Antibody variants against a bacterial PaaI family thioesterase

This site on a bacterial PaaI family thioesterase poses a mixed chemical problem: nonpolar side chains on helices and strands lie beside charged residues and loop backbone. An antibody must cover the oily surface while leaving polar groups with either water or a partner.

Target sequence: MPFTKRLGVQVLEHGRDVVTSRLAWDESLCTVGGVMHGGVLMSLADATAAVCAFLNLPDGAKGTTTIESKTNFLRAVRQGYATATSRPLHAGRTVIVVETEVRDDAGKLAAKVTQTQAVLS

Starting antibody Fv: VH: QVQLQESGAGLVKPSETLSLTCGVAGGSINSSFWSWIRQPPGKGLEWIGEILATGYKLYNPSLKSRVTISVDTSKSQFSLKLSSVTAADTAVYYCARNVLLSFFAFHMAYWGQGTLVTVSS VL: DIQMTQSPSILSASVGDRVTITCRASQSIDDLLAWYQQKPGKAPTLVIYDADSLLSGVPSRFSGTESGTEFTLTISSLQPDDFATYYCQQNYDSSLTFGQGTKLEIK

Predicted structure:
Amino acid sequence: MPFTKRLGVQVLEHGRDVVTSRLAWDESLCTVGGVMHGGVLMSLADATAAVCAFLNLPDGAKGTTTIESKTNFLRAVRQGYATATSRPLHAGRTVIVVETEVRDDAGKLAAKVTQTQAVLS
Amino acid sequence: QVQLQESGAGLVKPSETLSLTCGVAGGSINSSFWSWIRQPPGKGLEWIGEILATGYKLYNPSLKSRVTISVDTSKSQFSLKLSSVTAADTAVYYCARNVLLSFFAFHMAYWGQGTLVTVSS
Amino acid sequence: DIQMTQSPSILSASVGDRVTITCRASQSIDDLLAWYQQKPGKAPTLVIYDADSLLSGVPSRFSGTESGTEFTLTISSLQPDDFATYYCQQNYDSSLTFGQGTKLEIK
Repeated sequence: MPFTKRLGVQVLEHGRDVVTSRLAWDESLCTVGGVMHGGVLMSLADATAAVCAFLNLPDGAKGTTTIESKTNFLRAVRQGYATATSRPLHAGRTVIVVETEVRDDAGKLAAKVTQTQAVLS
Repeated sequence: QVQLQESGAGLVKPSETLSLTCGVAGGSINSSFWSWIRQPPGKGLEWIGEILATGYKLYNPSLKSRVTISVDTSKSQFSLKLSSVTAADTAVYYCARNVLLSFFAFHMAYWGQGTLVTVSS
Repeated sequence: DIQMTQSPSILSASVGDRVTITCRASQSIDDLLAWYQQKPGKAPTLVIYDADSLLSGVPSRFSGTESGTEFTLTISSLQPDDFATYYCQQNYDSSLTFGQGTKLEIK
């Protein structure tokens, strides 16, 4: 929560079927070579997916906890925005799986994240 | 533009069940979660509870034993039932849409106009 | 439950005045506090969220600040349209609570 505010994450859209957020490139968020840090992209995806999972909580749930998150980094982000789009792949009573695509301003895939969340009862 | 409209009987007898429906127009019921709030005449606001389209719900602990909130996604409606009413339950009842304005919390950004329910013999 | 205590209960002021309304939480709630404005006979409207973030379309004369568990709503130059009752509300806990309200009366 404070971390995502410090990063400047912007929510663009939220709903049960899709959550979209973005983060501006900034020198302070980069590696030495001016590439947005992989950890920053992971944090953007994690926050976006958490909202998606929340909006898919089944009745009787007390929340979720992430049990697995896998990120494939496919392209550097060197300017503009990184935009994350999260969609539920599966929303069950015990497990919620969320897939997040992170894209640059040209629409090119920079990272793909799959998260599995256990539903707490 | 999301529009919310409360409906139901404006007069309820003591010990009976208060029943209200909130219709949602101009947006998807899946896009957020939905709240009921009440305000006794001349007094402050009291949160009653909230519900997701999945049926996940939270209730004000002081009302929990008497409250049922439900959702009908096919009709874009959610509803409130409050059992065993007394004169203390006389209030203006509002429905509201919660919106995620940042990753920090949902906020009740859209409210219905409210409907007065009087509990009287 | 987290108790939200507003002060003052009633505030009388003139157009053009700078006014402040205070809300204190019974425990830490981070910045998870909202301010609502309610005019007579109308539903509440959200003014400030996350303690200091102004909702789009709300006049810039409104601002919010926090210090520990104390939260303040400020109107820098009071306008006739600002006559209303103001409520704070925490959403840190799963049980949402409102303050008792502050009635702002314009002389």

All structures and binding effects here are computed, and none has been tested by experiment. H: and L: mark the antibody's heavy and light chains, and unprefixed residues belong to the target. Numbering is sequential along each chain. Each step is made from, and compared with, the incumbent, the best design so far.

1. What do H:S31D, H:F103L and H:F104E do together? Result: Predicted binding is much stronger, and this variant becomes the incumbent. In CDR-H3, H:Leu103 keeps the phenylalanine's contacts with Thr4 and Ala47 and trades Val51 for Val9 and Val11. H:Glu104 leaves Met1 for Pro2 and Lys5, whose charge plausibly suits an acid. Backbone hydrogen bonds appear from H:Asp31 to His14 and from L:Asp50 to Lys5, while H:Tyr56 loses Pro58. No single change can take the credit.

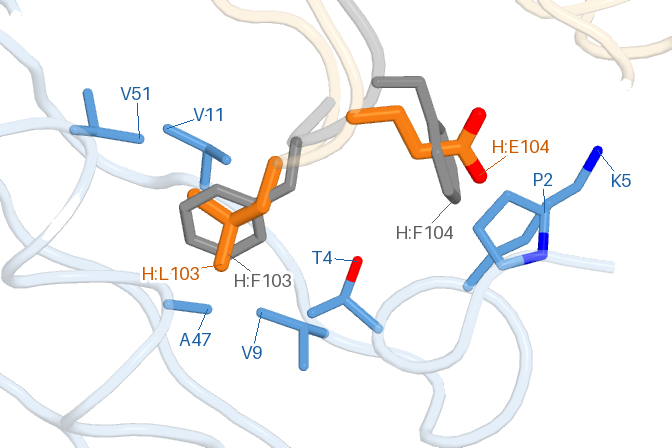
H:F103L and H:F104E near Pro2, Lys5, Val9 and Val11, with old side chains gray, new ones orange and target residues blue. The close-ups each come from a single predicted structure, whose polar contacts are dashed; the discussion ignores those that don't recur across predictions.

2. How do H:G55H, H:S102M and H:F106L fare? Result: The variant is far inferior by the score and is dropped. It has no reliable modeled placement. Leucine may fail to replace the H:Phe106 ring against Val51, Phe54 and Leu55, or the larger residues may crowd Asp59 and Val11.

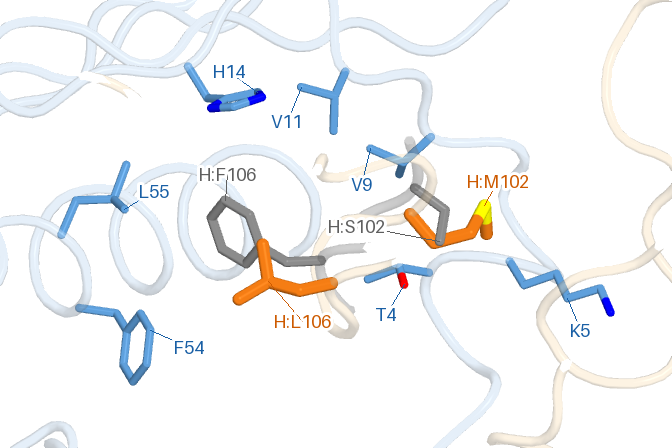
H:F106L and H:S102M with Val11, His14, Phe54 and Leu55.

3. What follows from H:D31E and H:L100K? Result: This is a much poorer predicted binder, so the incumbent stays. Its bound position is uncertain. H:Leu100 normally rests against Val11, His14 and Val51, where burying a charge is probably costly, though H:D31E may contribute.

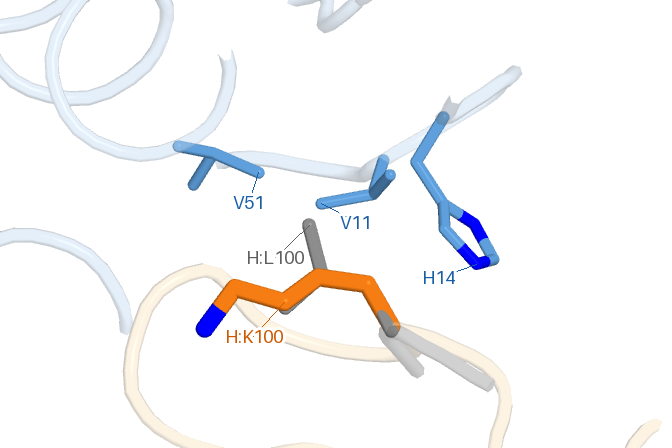
H:L100K beside Val11, His14 and Val51.

4. Does H:V99N in CDR-H3 matter? Result: Predicted binding is weaker, and valine stays. Either residue only grazes His14, but the hydrogen bond from H:Asn30 to Arg16 disappears, suggesting an indirect effect on the loops.

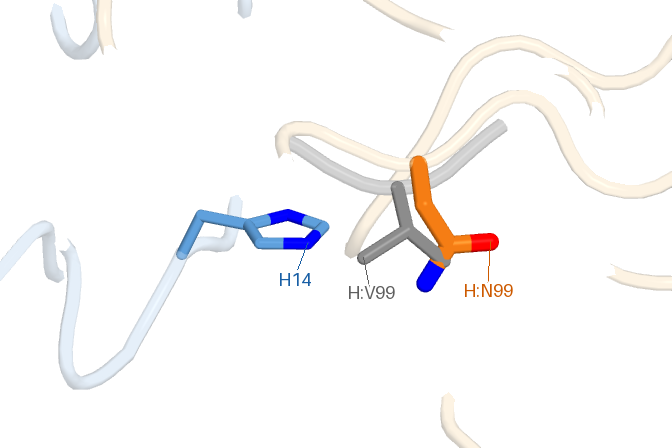
H:V99N near His14.

5. What about H:L58K with H:R97L? Result: The pair is superior by the score and is carried forward. H:Arg97 only brushes His14, and neither new residue holds a lasting contact. The bond from H:Asn30 to Arg16 is lost here too, so that loss alone is a doubtful explanation for step 4. The contacts do not explain this gain.

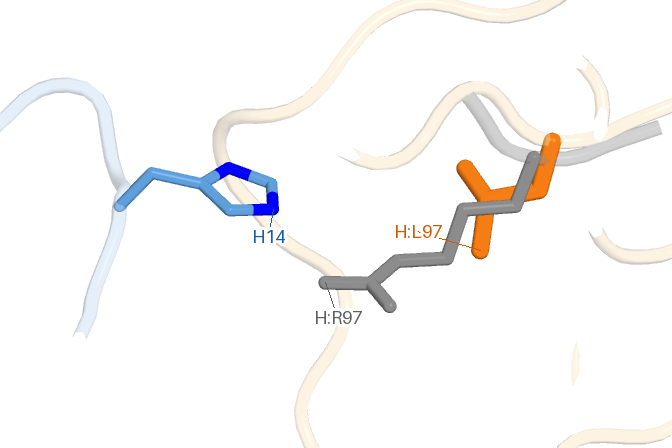
H:R97L near His14.

6. What happens with H:F33V, H:G55R and H:S102L? Result: Predicted binding is far weaker, and none is kept. The complex cannot be modeled with confidence. Valine may fall short of Phe54, which H:Phe33 touches. As in step 2, H:Gly55 and H:Ser102 both grow, so crowding is also possible.

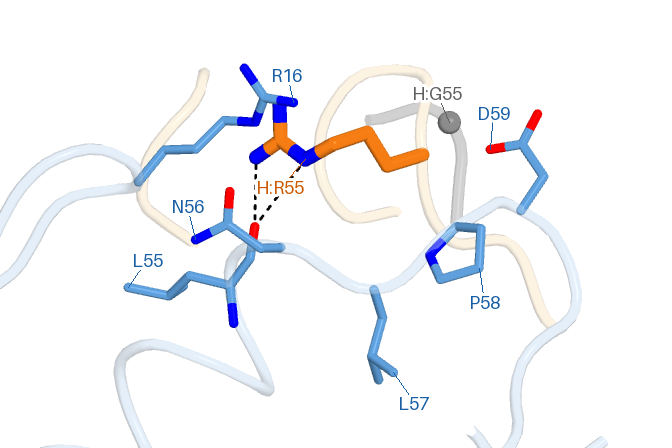
H:G55R beside Arg16, Pro58 and Asp59.

7. How does H:Y56R in CDR-H2 compare? Result: The score is about level, and tyrosine stays. Tyrosine lies against Leu57 and Ala61, whereas arginine runs along Leu57, Pro58 and Asp59 and hydrogen-bonds to the backbone of Ala61 and Lys62. Those bonds may only repay the cost of ordering and desolvating a flexible, charged side chain.

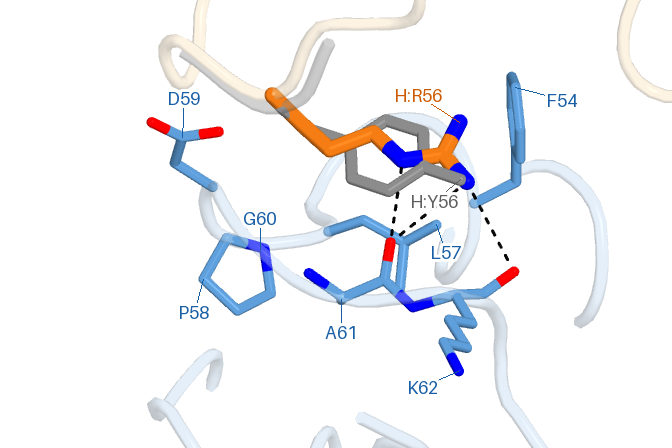
H:Y56R with Leu57, Pro58, Asp59, Ala61 and Lys62.

8. What comes of H:D31E, H:L103Y and H:E104Y? Result: They give a much poorer predicted binder and are set aside. No dependable binding geometry emerges. Tyrosine may be too long and polar for the space H:Leu103 fills among Thr4, Val9, Val11 and Ala47, and H:E104Y removes an acid beside Lys5. These effects cannot be separated from that of H:D31E.

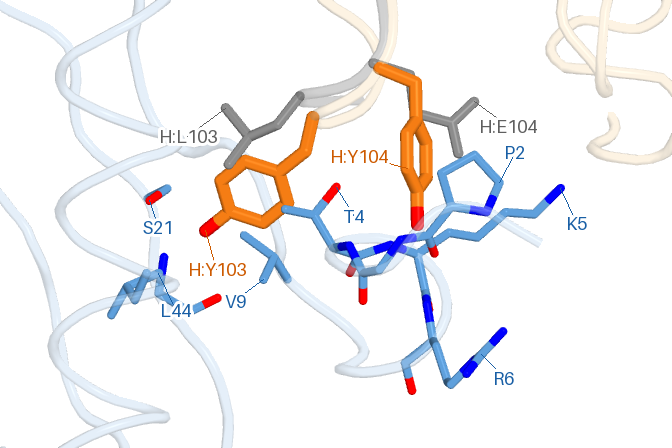
H:L103Y and H:E104Y laid onto the incumbent's pose, near Pro2, Thr4, Lys5 and Val9.

9. What does H:N98R do in CDR-H3? Result: It is inferior by the score and is not kept. Both residues merely skim His14. Although H:Val99 gains contact with His14, H:Phe106 loses His14 and Val51, and H:Leu52 loses Phe54. The larger residue seems to disturb its neighbors' packing.

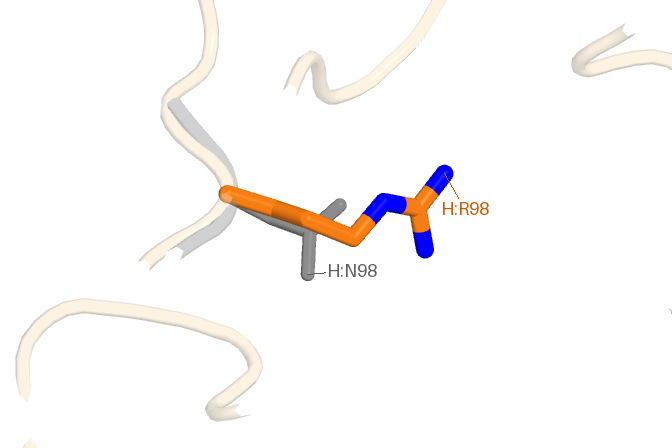
H:N98R, with no target residue close enough to be drawn.

10. How do L:D31K and L:D52G affect the design? Result: Predicted binding weakens, so the aspartates remain. In CDR-L1 and CDR-L2 they form salt bridges with Lys5, while their replacements make no stable contact. L:Asp50 also loses its bond to Lys5. A new hydrogen bond from H:Glu104 to Thr4 apparently cannot offset the lost charge pairing.

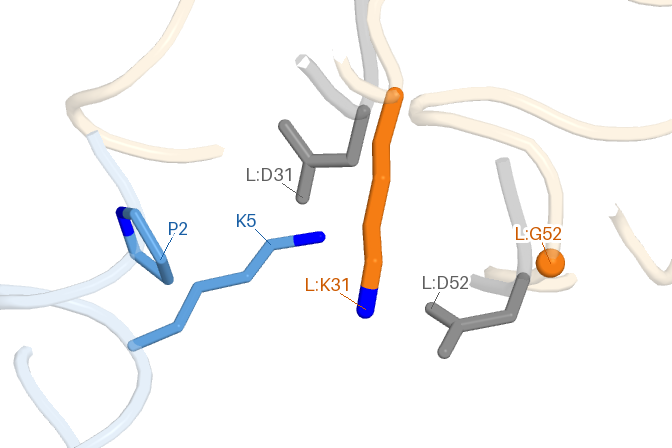
L:D31K and L:D52G near Pro2 and Lys5.

11. What is the effect of H:F33L in CDR-H1? Result: The variant is a better predicted binder and becomes the incumbent. Leucine keeps the contact with Phe54, H:Tyr56 now reaches that ring too, and H:Asp31 hydrogen-bonds to the Arg16 backbone. The smaller nonpolar side chain may let its neighbors settle closer.

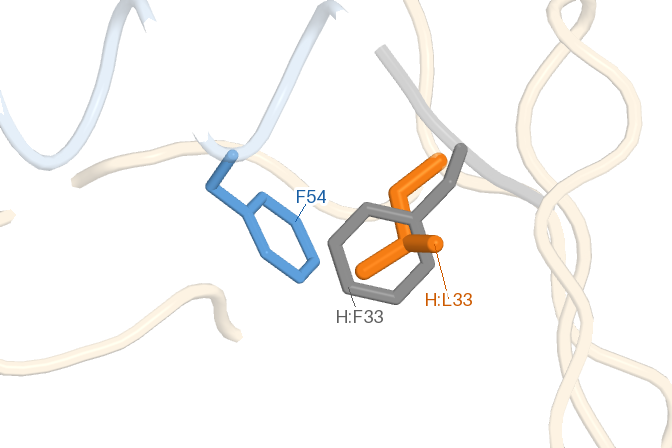
H:F33L beside Phe54.

12. What does L:D31G do alone? Result: Predicted binding is essentially unchanged, and the incumbent stands. Glycine gives up contact with Pro2 and the salt bridge to Lys5, while H:Glu104 gains a hydrogen bond to Thr4. The remaining acids may suffice, which suggests that step 10 suffers from the added positive charge, the loss of L:Asp52, or both.

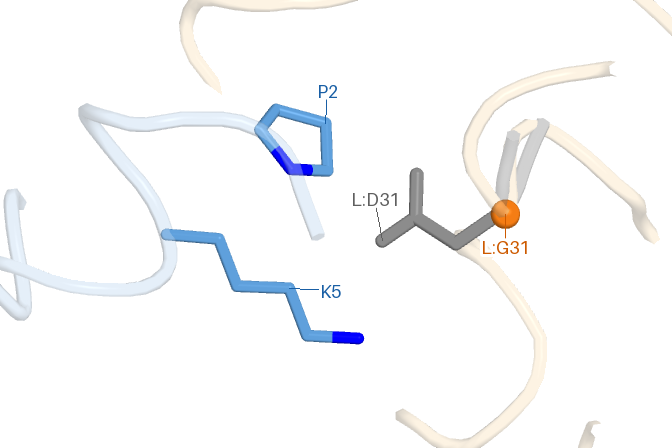
L:D31G near Pro2 and Lys5.

13. Does H:N30Q in CDR-H1 matter? Result: The variant scores about the same, and asparagine stays. Either amide makes only glancing contact with Arg16, so the extra length seems to have little to act on.

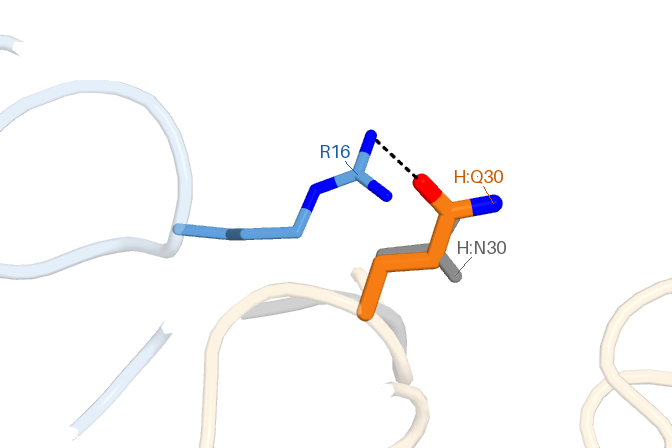
H:N30Q near Arg16.

14. How do H:L52F, H:G55S and H:L103D fare? Result: The set is far inferior by the score and is discarded. Its position on the target is unresolved. Aspartate would put a charge among Val9, Val11 and Ala47, a likely penalty. Extra bulk against Phe54 and Leu55, or the loss of glycine's flexibility in CDR-H2, could also matter.

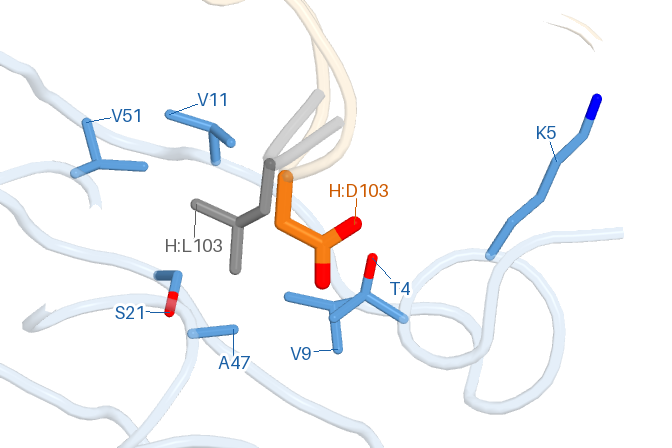
H:L103D laid onto the incumbent's pose, among Thr4, Val9, Val11 and Ala47.

15. What follows from H:F106Y? Result: Predicted binding is much weaker, and phenylalanine is retained. H:Phe106 touches His14, Val51, Phe54 and Leu55, but tyrosine keeps only Phe54, and H:Leu103 loses Thr48. The sole chemical difference is a hydroxyl, which probably finds neither room nor a partner on this largely nonpolar surface.

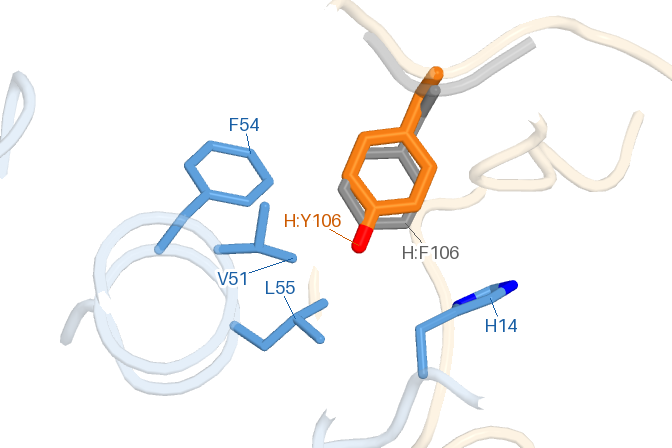
H:F106Y with His14, Val51, Phe54 and Leu55.

16. What about H:K57Y with H:L100H? Result: This is a poorer predicted binder, and neither change is kept. Tyrosine forfeits the salt bridge from H:Lys57 to Asp59. H:His100 touches His14 and Val51, with a backbone hydrogen bond to His14, but loses Val11, while H:Phe106 loses His14 and Val51. Lost charge pairing and looser packing may both contribute.

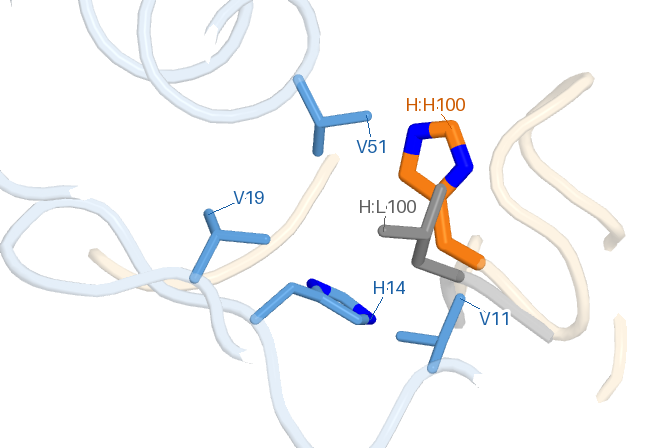
H:L100H among Val11, His14, Val19 and Val51.

17. What do H:E104I, H:F106Y and L:D52S do together? Result: The variant is far inferior by the score, and the incumbent holds. H:Tyr106 again keeps only Phe54, which step 15 suggests could be enough to explain the drop. H:Ile104 touches Met1 and Lys5 but offers no charge, L:Ser52 cannot keep the salt bridge to Lys5, and H:Leu103 loses Thr4.

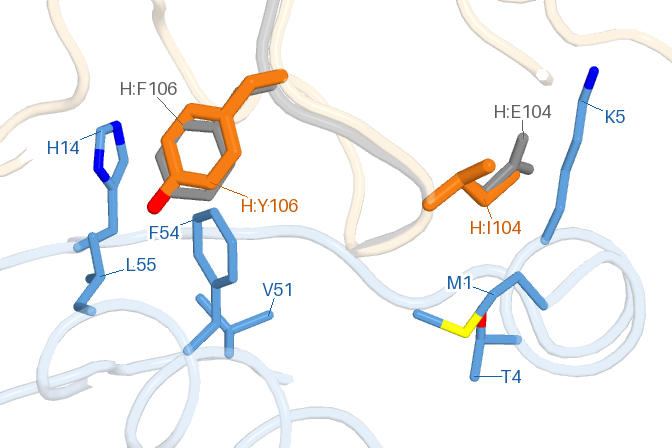
H:F106Y and H:E104I with Met1, Lys5, Val51 and Phe54.

The best design overall comes from step 11 and is a far better predicted binder than the start, with a confidently modeled interface. It carries H:S31D, H:F33L, H:L58K, H:R97L, H:F103L and H:F104E.

Final sequence: VH: QVQLQESGAGLVKPSETLSLTCGVAGGSINDSLWSWIRQPPGKGLEWIGEILATGYKKYNPSLKSRVTISVDTSKSQFSLKLSSVTAADTAVYYCALNVLLSLEAFHMAYWGQGTLVTVSS VL: DIQMTQSPSILSASVGDRVTITCRASQSIDDLLAWYQQKPGKAPTLVIYDADSLLSGVPSRFSGTESGTEFTLTISSLQPDDFATYYCQQNYDSSLTFGQGTKLEIK

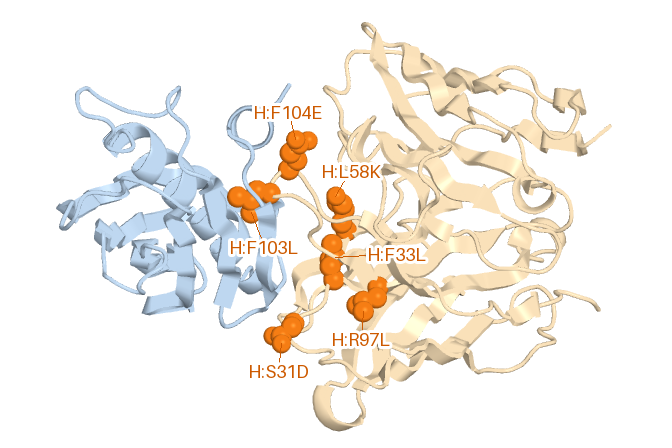
The whole final complex, with the target pale blue, the antibody pale orange and side chains that differ from the start as orange spheres.

What does this target want from a binder? The predictions favor a nonpolar center: H:Leu100 against Val11 and Val51, H:Leu103 among Val9, Val11 and Ala47, and H:Phe106 across Val51, Phe54 and Leu55. H:Leu52 and H:Leu33 also cover Phe54. Single changes support leucine over phenylalanine at H:33 and phenylalanine over tyrosine at H:106, while the other central preferences rest on combined changes.

Around that center, the favored design pairs charges, with L:Asp31, L:Asp52 and H:Glu104 near Lys5 and H:Lys57 opposite Asp59. L:Asp31, H:Asn30 and H:Tyr56 each tolerate the replacement tried alone. The predictions argue against charged or polar groups in the center, against stripping several acids from around Lys5, and against changes at H:Asn98 or H:Val99 that may unsettle the contacts nearby.